# Nanobody design against a Chloroflexota DUF5678 protein

A tryptophan at the very end of the target chain is the most distinctive residue of this binding site, offering a broad aromatic surface alongside hydrophobic strand residues and a few charged side chains. The target is a DUF5678 domain-containing protein from Chloroflexota, and the sequence may represent just one domain of it.

Target sequence: MYDIAERAEFIAKGQKVYEKLKGELEPAHEGEIVAIHPQSGDHFLGKSLNVADEKAFAKYPDQWLYFVRIGSPEATLPLKTW

Starting nanobody (VHH): QVQLQESGGGLVQAGGSLRLSCAASGTGYIIHIMGWYRQAPGKERELVAGITSGGVARYADSVKGRFTISRDNAKNTVYLQMNSLKPEDTAVYYCAVVAEDLGGGGGLYDYWGQGTQVTVSS

Here is the predicted structure of the unmutated complex.
């Protein structure tokens, strides 16, 4: 996702889903990575980026997800699952 | 911050081969994915090939069977062996990595090389 406007819109959608999940994710999973599929609202937890990506790929292969470190809202990355 | 050093581009005749290399340097990061993207004039940047630290490789359909990606985790270096090159492969090739910062901020980043020109003449 390389277009600046498209990337910003995707991050905003992912952030909205994260806010809905926040009570479930914080403080219980603070410091972990969550991969969010914004269209469905599904999420996948991992202690590292690699783990979250692997779980997300199993259900949403080769799709863009919103990755964020729980409790660190500026630590985000749109990433196509691998 | 991760720094990327690309090499191996150039001019080659159709049917020829090139090998691209990209070394990632920096401490305090886990490099999840290393890969190659390309962009021809007037076209969007596209994934060519990528490989995870666990060795899971993926390729664009247009290069399957011709290109091979490999990774040396000890050197944090990714290689792209490009065989049976076609004029359609002419593009700027970019090394890219996806990394996790292990520091206090814990950031998630993609890093991009400056690109190397590959030109395939008929």
């Amino acid at each position: 996702m390389y277009d600046i406007a498209e990337r910003a819109e995707f991050i905003a959608k992912g952030q909205k889903v994260y806010e809905k999940l926040k009570g479930e994710l914080e403080p219980a999973h603070e410091g972990e990575i969550v991969a969010i599929h914004p269209q469905s609202g599904d999420h996948f937890l991992g202690k590292s980026l690699n783990v979250a990506d692997e779980k997300a790929f199993a259900k949403y292969p080769d799709q863009w997800l919103y990755f964020v470190r729980i409790g660190s809202p500026e630590a985000t990355l749109p990433l196509k699952t691998w | 911050q991760v720094q990327l050093q690309e090499s191996g581009g150039g001019l080659v005749q159709a049917g020829g081969s090139l090998r691209l290399s990209c070394a990632a340097s920096g401490t305090g990061y886990i490099i999840h994915i290393m890969g190659w993207y390309r962009q021809a004039p007037g076209k969007e940047r596209e994934l060519v090939a990528g490989i995870t630290s666990g060795g899971v490789a993926r390729y664009a359909d247009s290069v399957k069977g011709r290109f091979t990606i490999s990774r040396d985790n000890a050197k944090n270096t990714v290689y792209l062996q490009m065989n049976s090159l076609k004029p359609e492969d002419t593009a700027v090739y970019y090394c890219a990595v996806v990394a996790e910062d292990l520091g206090g901020g814990g950031g998630l980043y993609d890093y991009w090389g400056q690109g190397t020109q590959v030109t395939v003449s008929s």

All structures and effects described here come from computation and interface scoring, with no experimental measurement. Residues are numbered sequentially along each chain, without an antibody numbering scheme. Each variant is made from and compared with the reference, the best design up to that point, and all mutations are in the binder.

## 1. Gly50Ser

Gly50Ser is a poorer predicted binder than the starting design. Gly50, in CDR2, only grazes target Trp82, and with serine there the complex has no reliable pose. So slight a contact does not explain the loss.

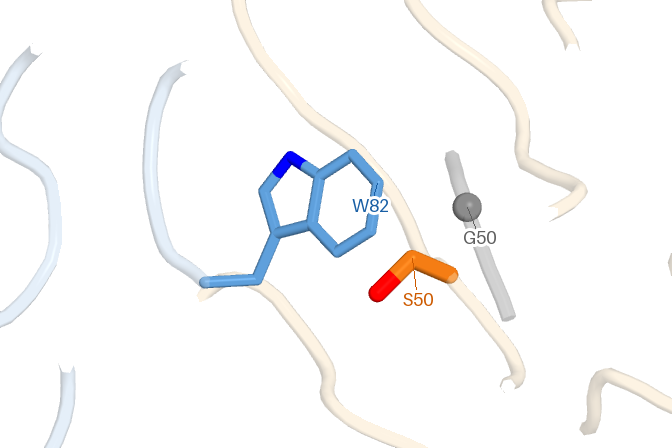
Gly50Ser beside target Trp82, with the old residue in gray, the new side chain in orange and the target in blue. These views use one predicted model apiece and draw its polar contacts as dashes; some don't hold up in repeat predictions, and the text doesn't count them.

## 2. Gly50His

Gly50His is also inferior by the score. It introduces a much larger side chain near target Trp82, and again the binder cannot be placed with confidence. The reference keeps its glycine.

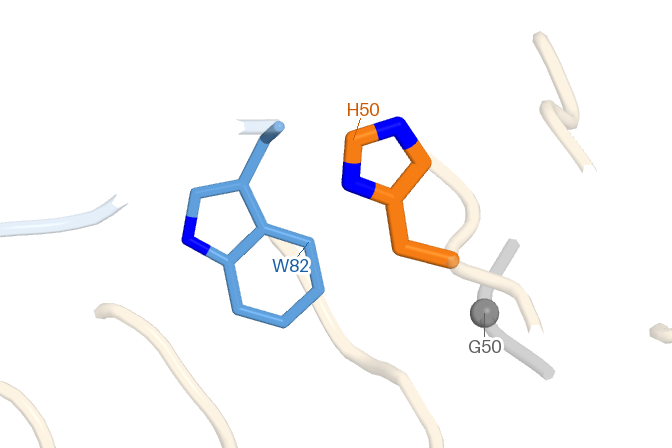
Gly50His with target Trp82.

## 3. Tyr109Val

Tyr109Val is expected to be a far weaker binder. This CDR3 tyrosine makes only marginal contact with target Leu77, yet valine leaves the binding mode uncertain. The ring may support the shape of the loop in a way that a short, branched side chain cannot.

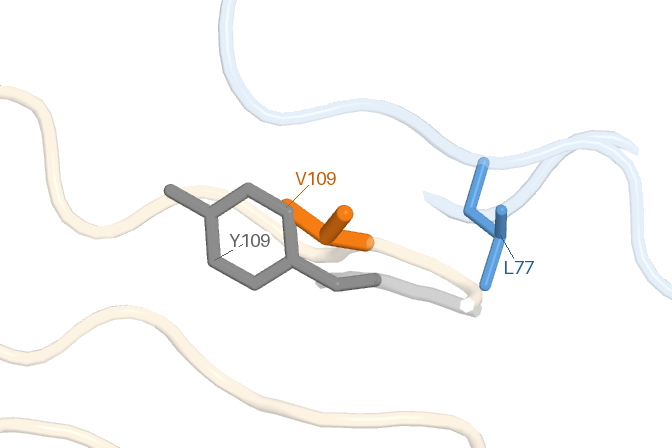
Tyr109Val with target Leu77.

## 4. Ile51Trp

Ile51Trp gives a poorer predicted binder. Ile51 in CDR2 hardly reaches target Trp82, and the variant has no dependable pose. This position usually faces the nanobody core, so a bulky indole may disturb the base of the loop.

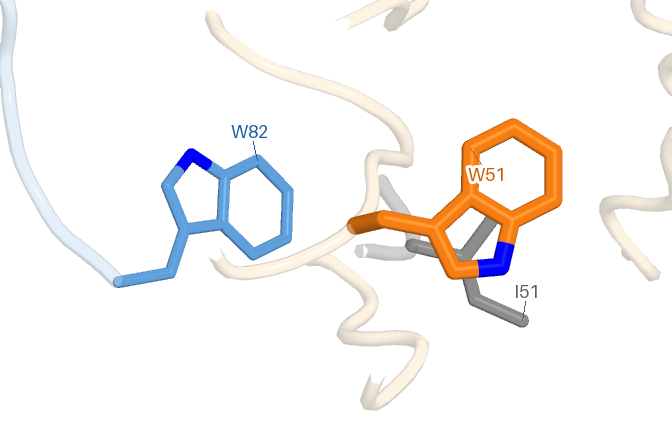
Ile51Trp with target Trp82.

## 5. Asp110Leu

With Asp110Leu, the design is far inferior by the score. Asp110 in CDR3 forms a salt bridge with target Arg7 and rests against target Leu77, whereas the leucine variant has no convincing placement. Leucine is similar in size but cannot pair charges or form side-chain hydrogen bonds, which suggests that polarity matters here.

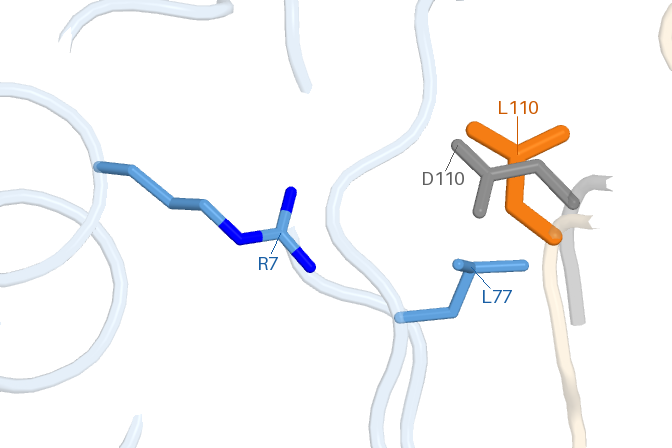
Asp110Leu with target Arg7 and Leu77.

## 6. Arg58Leu/Val98Trp

Arg58Leu/Val98Trp is a much poorer predicted binder. In the reference, Arg58 of CDR2 lies against target Phe57 and Trp82 and hydrogen-bonds to the latter's backbone, while Val98 of CDR3 meets target Leu79. The variant yields no trustworthy complex. Lost polar bonding or crowding by the new tryptophan could be responsible, and the two cannot be separated.

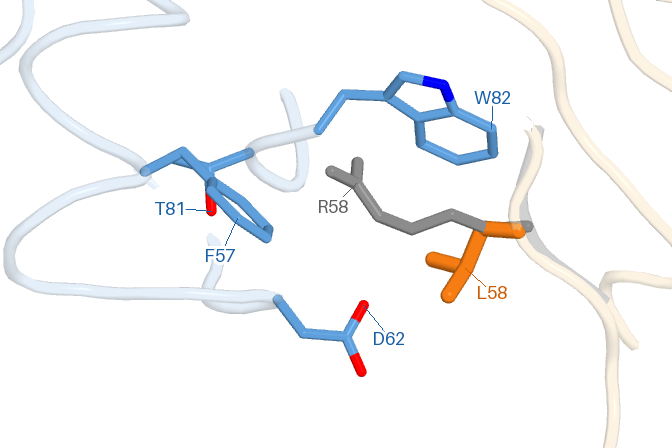
Arg58Leu, with the variant laid onto the earlier design's pose, near target Phe57, Asp62, Thr81 and Trp82.

## 7. Arg58Lys

Arg58Lys is a better predicted binder and becomes the reference. Lysine keeps contact with target Trp82, moves the hydrogen bond from that residue's backbone to the backbone of target Thr81, and adds a salt bridge with target Asp62. The backbone of binder Val56 also gains a hydrogen bond to target Trp82. The compact amine may reach the acidic partner more easily than arginine's broad guanidinium group.

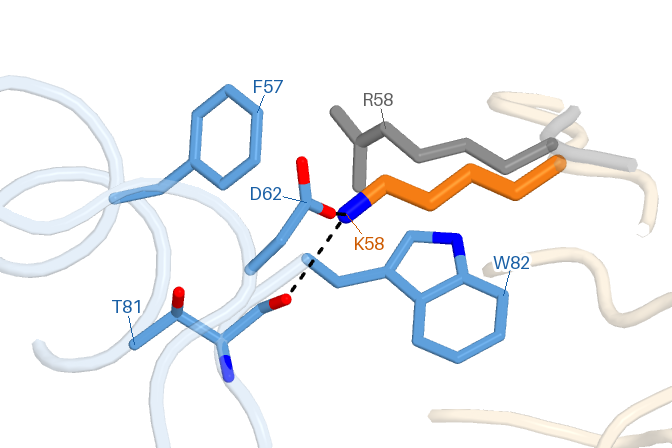
Arg58Lys with target Phe57, Asp62, Thr81 and Trp82.

## 8. Leu108Trp

Leu108Trp is expected to bind much more weakly. Leu108 in CDR3 nestles into a hydrophobic patch formed by the target's Ile33, Phe67, Val68 and Leu77. With tryptophan, no reliable pose emerges. Both side chains are hydrophobic, so size or shape is the likely problem.

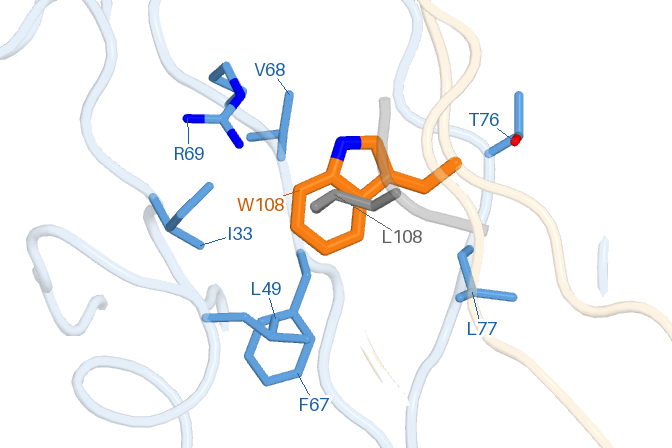
Leu108Trp among target Ile33, Leu49, Phe67, Val68, Arg69, Thr76 and Leu77.

## 9. Asp101Glu

Asp101Glu is far superior by the score and is carried forward with Lys58. The CDR3 aspartate only brushes target Arg69, whereas the glutamate hydrogen-bonds to it through its own backbone. Contact between framework Tyr37 and target Tyr2 is lost. Since the new bond does not use the side chain, the extra methylene may act indirectly, letting the loop settle around an arginine that binder Glu100 and Gly106 already engage.

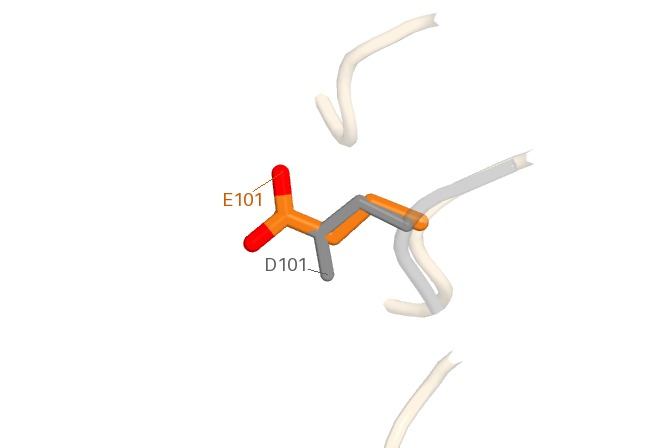
Asp101Glu, with no target residue close enough to be drawn.

## 10. Thr52Tyr

Thr52Tyr makes a far poorer predicted binder. Thr52 in CDR2 sits against target Trp82, and the tyrosine variant cannot be positioned with confidence. Although aromatic rings can stack on tryptophan, there may be too little room for one here.

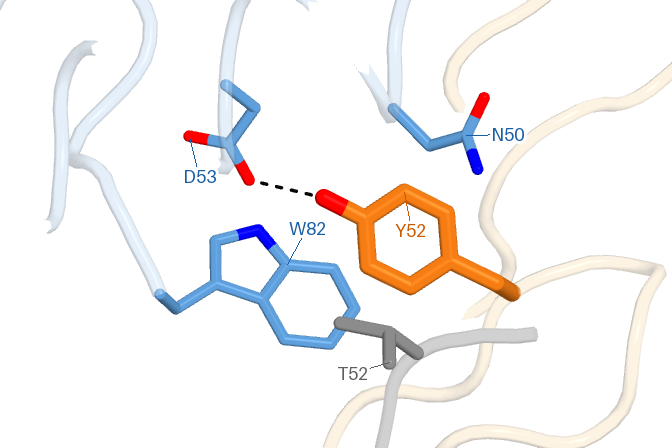
Thr52Tyr with target Asn50, Asp53 and Trp82.

## 11. Thr52Tyr/Gly107Thr

The pair Thr52Tyr/Gly107Thr is far inferior by the score. It alters both the contact with target Trp82 and a CDR3 glycine that skims target Arg69 and Ala75, leaving the pose unresolved. Thr52Tyr alone already causes a large loss, so the result shows only that Gly107Thr does not rescue it.

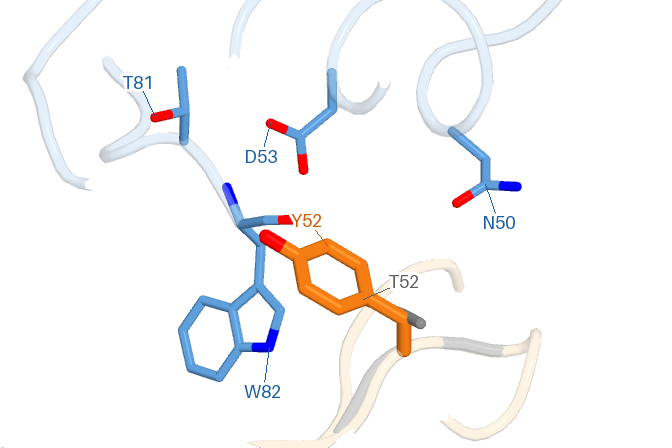
Thr52Tyr, with the variant laid onto the earlier design's pose, near target Asn50, Asp53, Thr81 and Trp82.

## 12. Gly107Thr/Leu108Trp

Gly107Thr/Leu108Trp is expected to be a much weaker binder. In the reference, Gly107 lies at the edge of the interface, and Leu108 covers its hydrophobic patch along with target Ala75. The variant has no dependable binding mode. Leu108Trp is very damaging on an earlier reference too, so the threonine's own effect remains unknown.

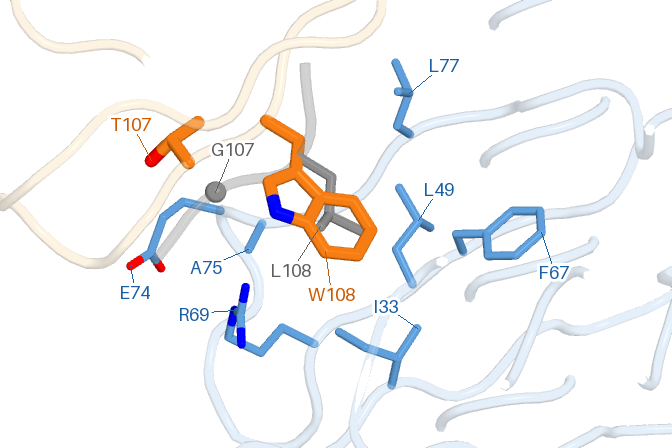
Gly107Thr/Leu108Trp with target Ile33, Leu49, Phe67, Arg69, Glu74, Ala75 and Leu77.

## 13. Gly50Asp/Asp110Glu

Gly50Asp/Asp110Glu is expected to be a stronger binder, and both mutations join the reference. By this stage Asp110 has only a glancing contact with target Leu77, while the longer Glu110 hydrogen-bonds to target Tyr2. Asp50 makes no consistent target contact, where glycine grazes target Trp82.

Elsewhere, binder His32 and Val98 gain packing against target Trp82. His32 loses its contacts with target Asp53, and Lys58 its contact with target Phe57. Glu110 has the visible new bond, but Asp50 could contribute to the rearrangement, so neither earns the credit alone.

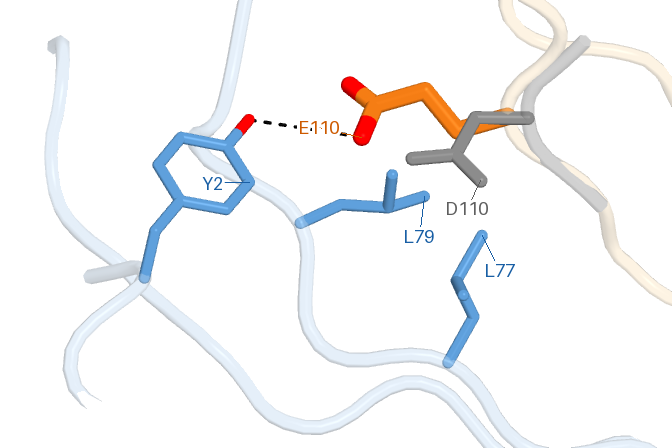
Asp110Glu with target Tyr2, Leu77 and Leu79.

## 14. Gly107Lys

Gly107Lys is a far poorer predicted binder. The glycine lightly touches target Arg69 and Ala75, and lysine leaves no credible pose. The loop may need glycine's small size or backbone freedom, and a positive charge near target Arg69 could add repulsion.

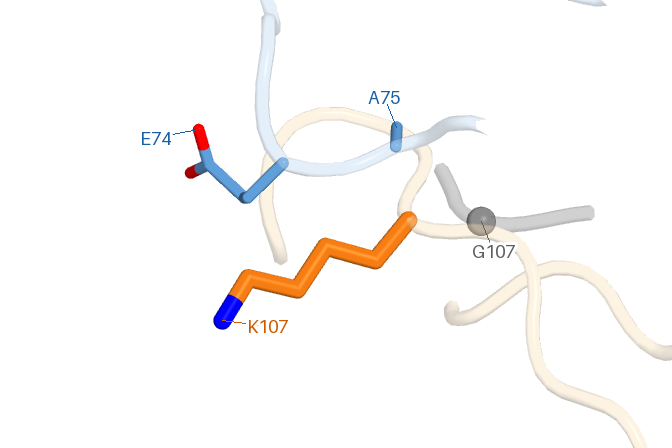
Gly107Lys with target Glu74 and Ala75.

## 15. Tyr109Phe

Tyr109Phe is inferior by the score. Either ring only skims target Leu77, but packing on target Trp82 shifts from binder His32 and Val98 to Val56 and Lys58, and His32 regains its hydrogen bond to target Asp53. The loss is smaller than that of Tyr109Val against its own reference, which suggests that both the ring and the hydroxyl help organize the binder.

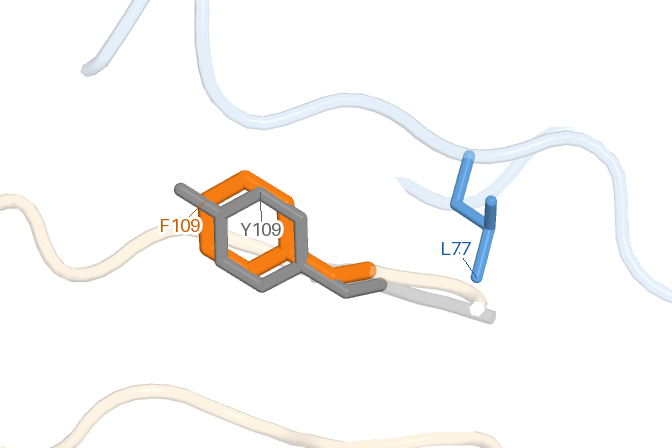
Tyr109Phe with target Leu77.

## 16. His32Asn

With His32Asn, binding is expected to be far weaker. His32 in CDR1 spans target Leu49, Asn50 and Trp82, whereas asparagine reaches only Leu49. Binder Val98 also loses contact with target Trp82, although Lys58 gains it. Asparagine can mimic some of histidine's hydrogen bonding, but apparently cannot replace the ring's packing surface.

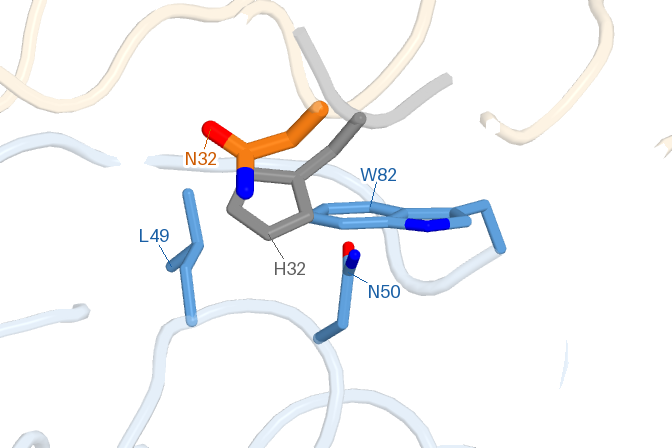
His32Asn with target Leu49, Asn50 and Trp82.

## 17. Ile33Val

Ile33Val, in the binder's CDR1, is far inferior by the score. Valine still touches target Trp82, but binder His32 and Val98 no longer do. Instead, His32 hydrogen-bonds to target Asn50 and Asp53, and binder Val56 meets the tryptophan. Removing a single carbon seems enough to rearrange the packing, and the added hydrogen bonds do not make up for it.

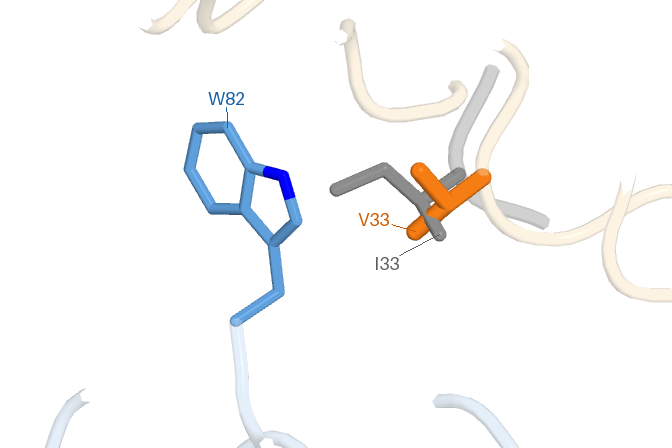
Ile33Val with target Trp82.

## The resulting design

The best design overall is variant 13, which carries Gly50Asp/Arg58Lys/Asp101Glu/Asp110Glu. It is a far better predicted binder than the start, and its interface is modelled with confidence.

Final sequence: QVQLQESGGGLVQAGGSLRLSCAASGTGYIIHIMGWYRQAPGKERELVADITSGGVAKYADSVKGRFTISRDNAKNTVYLQMNSLKPEDTAVYYCAVVAEELGGGGGLYEYWGQGTQVTVSS

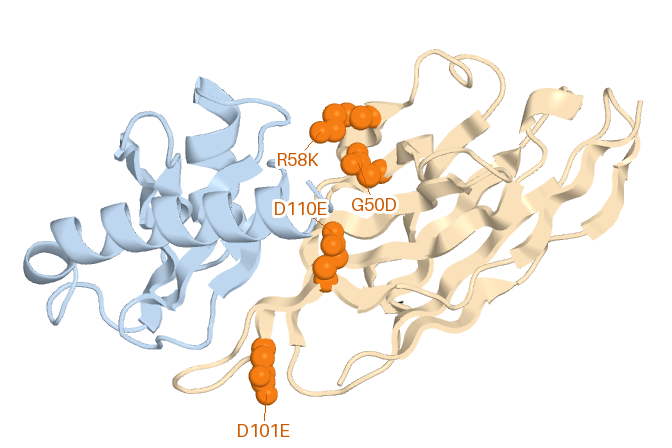
The whole final complex, with the target in pale blue, the binder in pale orange and the side chains that differ from the start as orange spheres.

## What this target wants from a binder

The predictions favor close packing at two places. Target Trp82 is surrounded by binder His32, Ile33, Thr52 and Val98, with Val98 also touching target Leu79. This cluster prefers the histidine ring at 32, the full isoleucine at 33 and a small side chain at 52. The target's Ile33, Phe67, Val68 and Leu77 form the second patch, which suits the medium-sized aliphatic side chain of binder Leu108.

Among the polar contacts, the predictions favor binder Lys58 opposite target Asp62, and an acidic Glu100 paired with target Arg69, which also bonds to the CDR3 backbone. Glutamate is preferred to aspartate at binder position 101. Binder Glu110 reaches target Tyr2, though its benefit is seen only together with binder Asp50.

The binder changes to avoid are large aromatics at 51, 52 and 108, serine or histidine at 50, lysine in place of Gly107, leucine at 110, and trimming His32, Ile33 or Tyr109. Every predicted gain includes a mutation that keeps a charge while altering the length or shape of its side chain.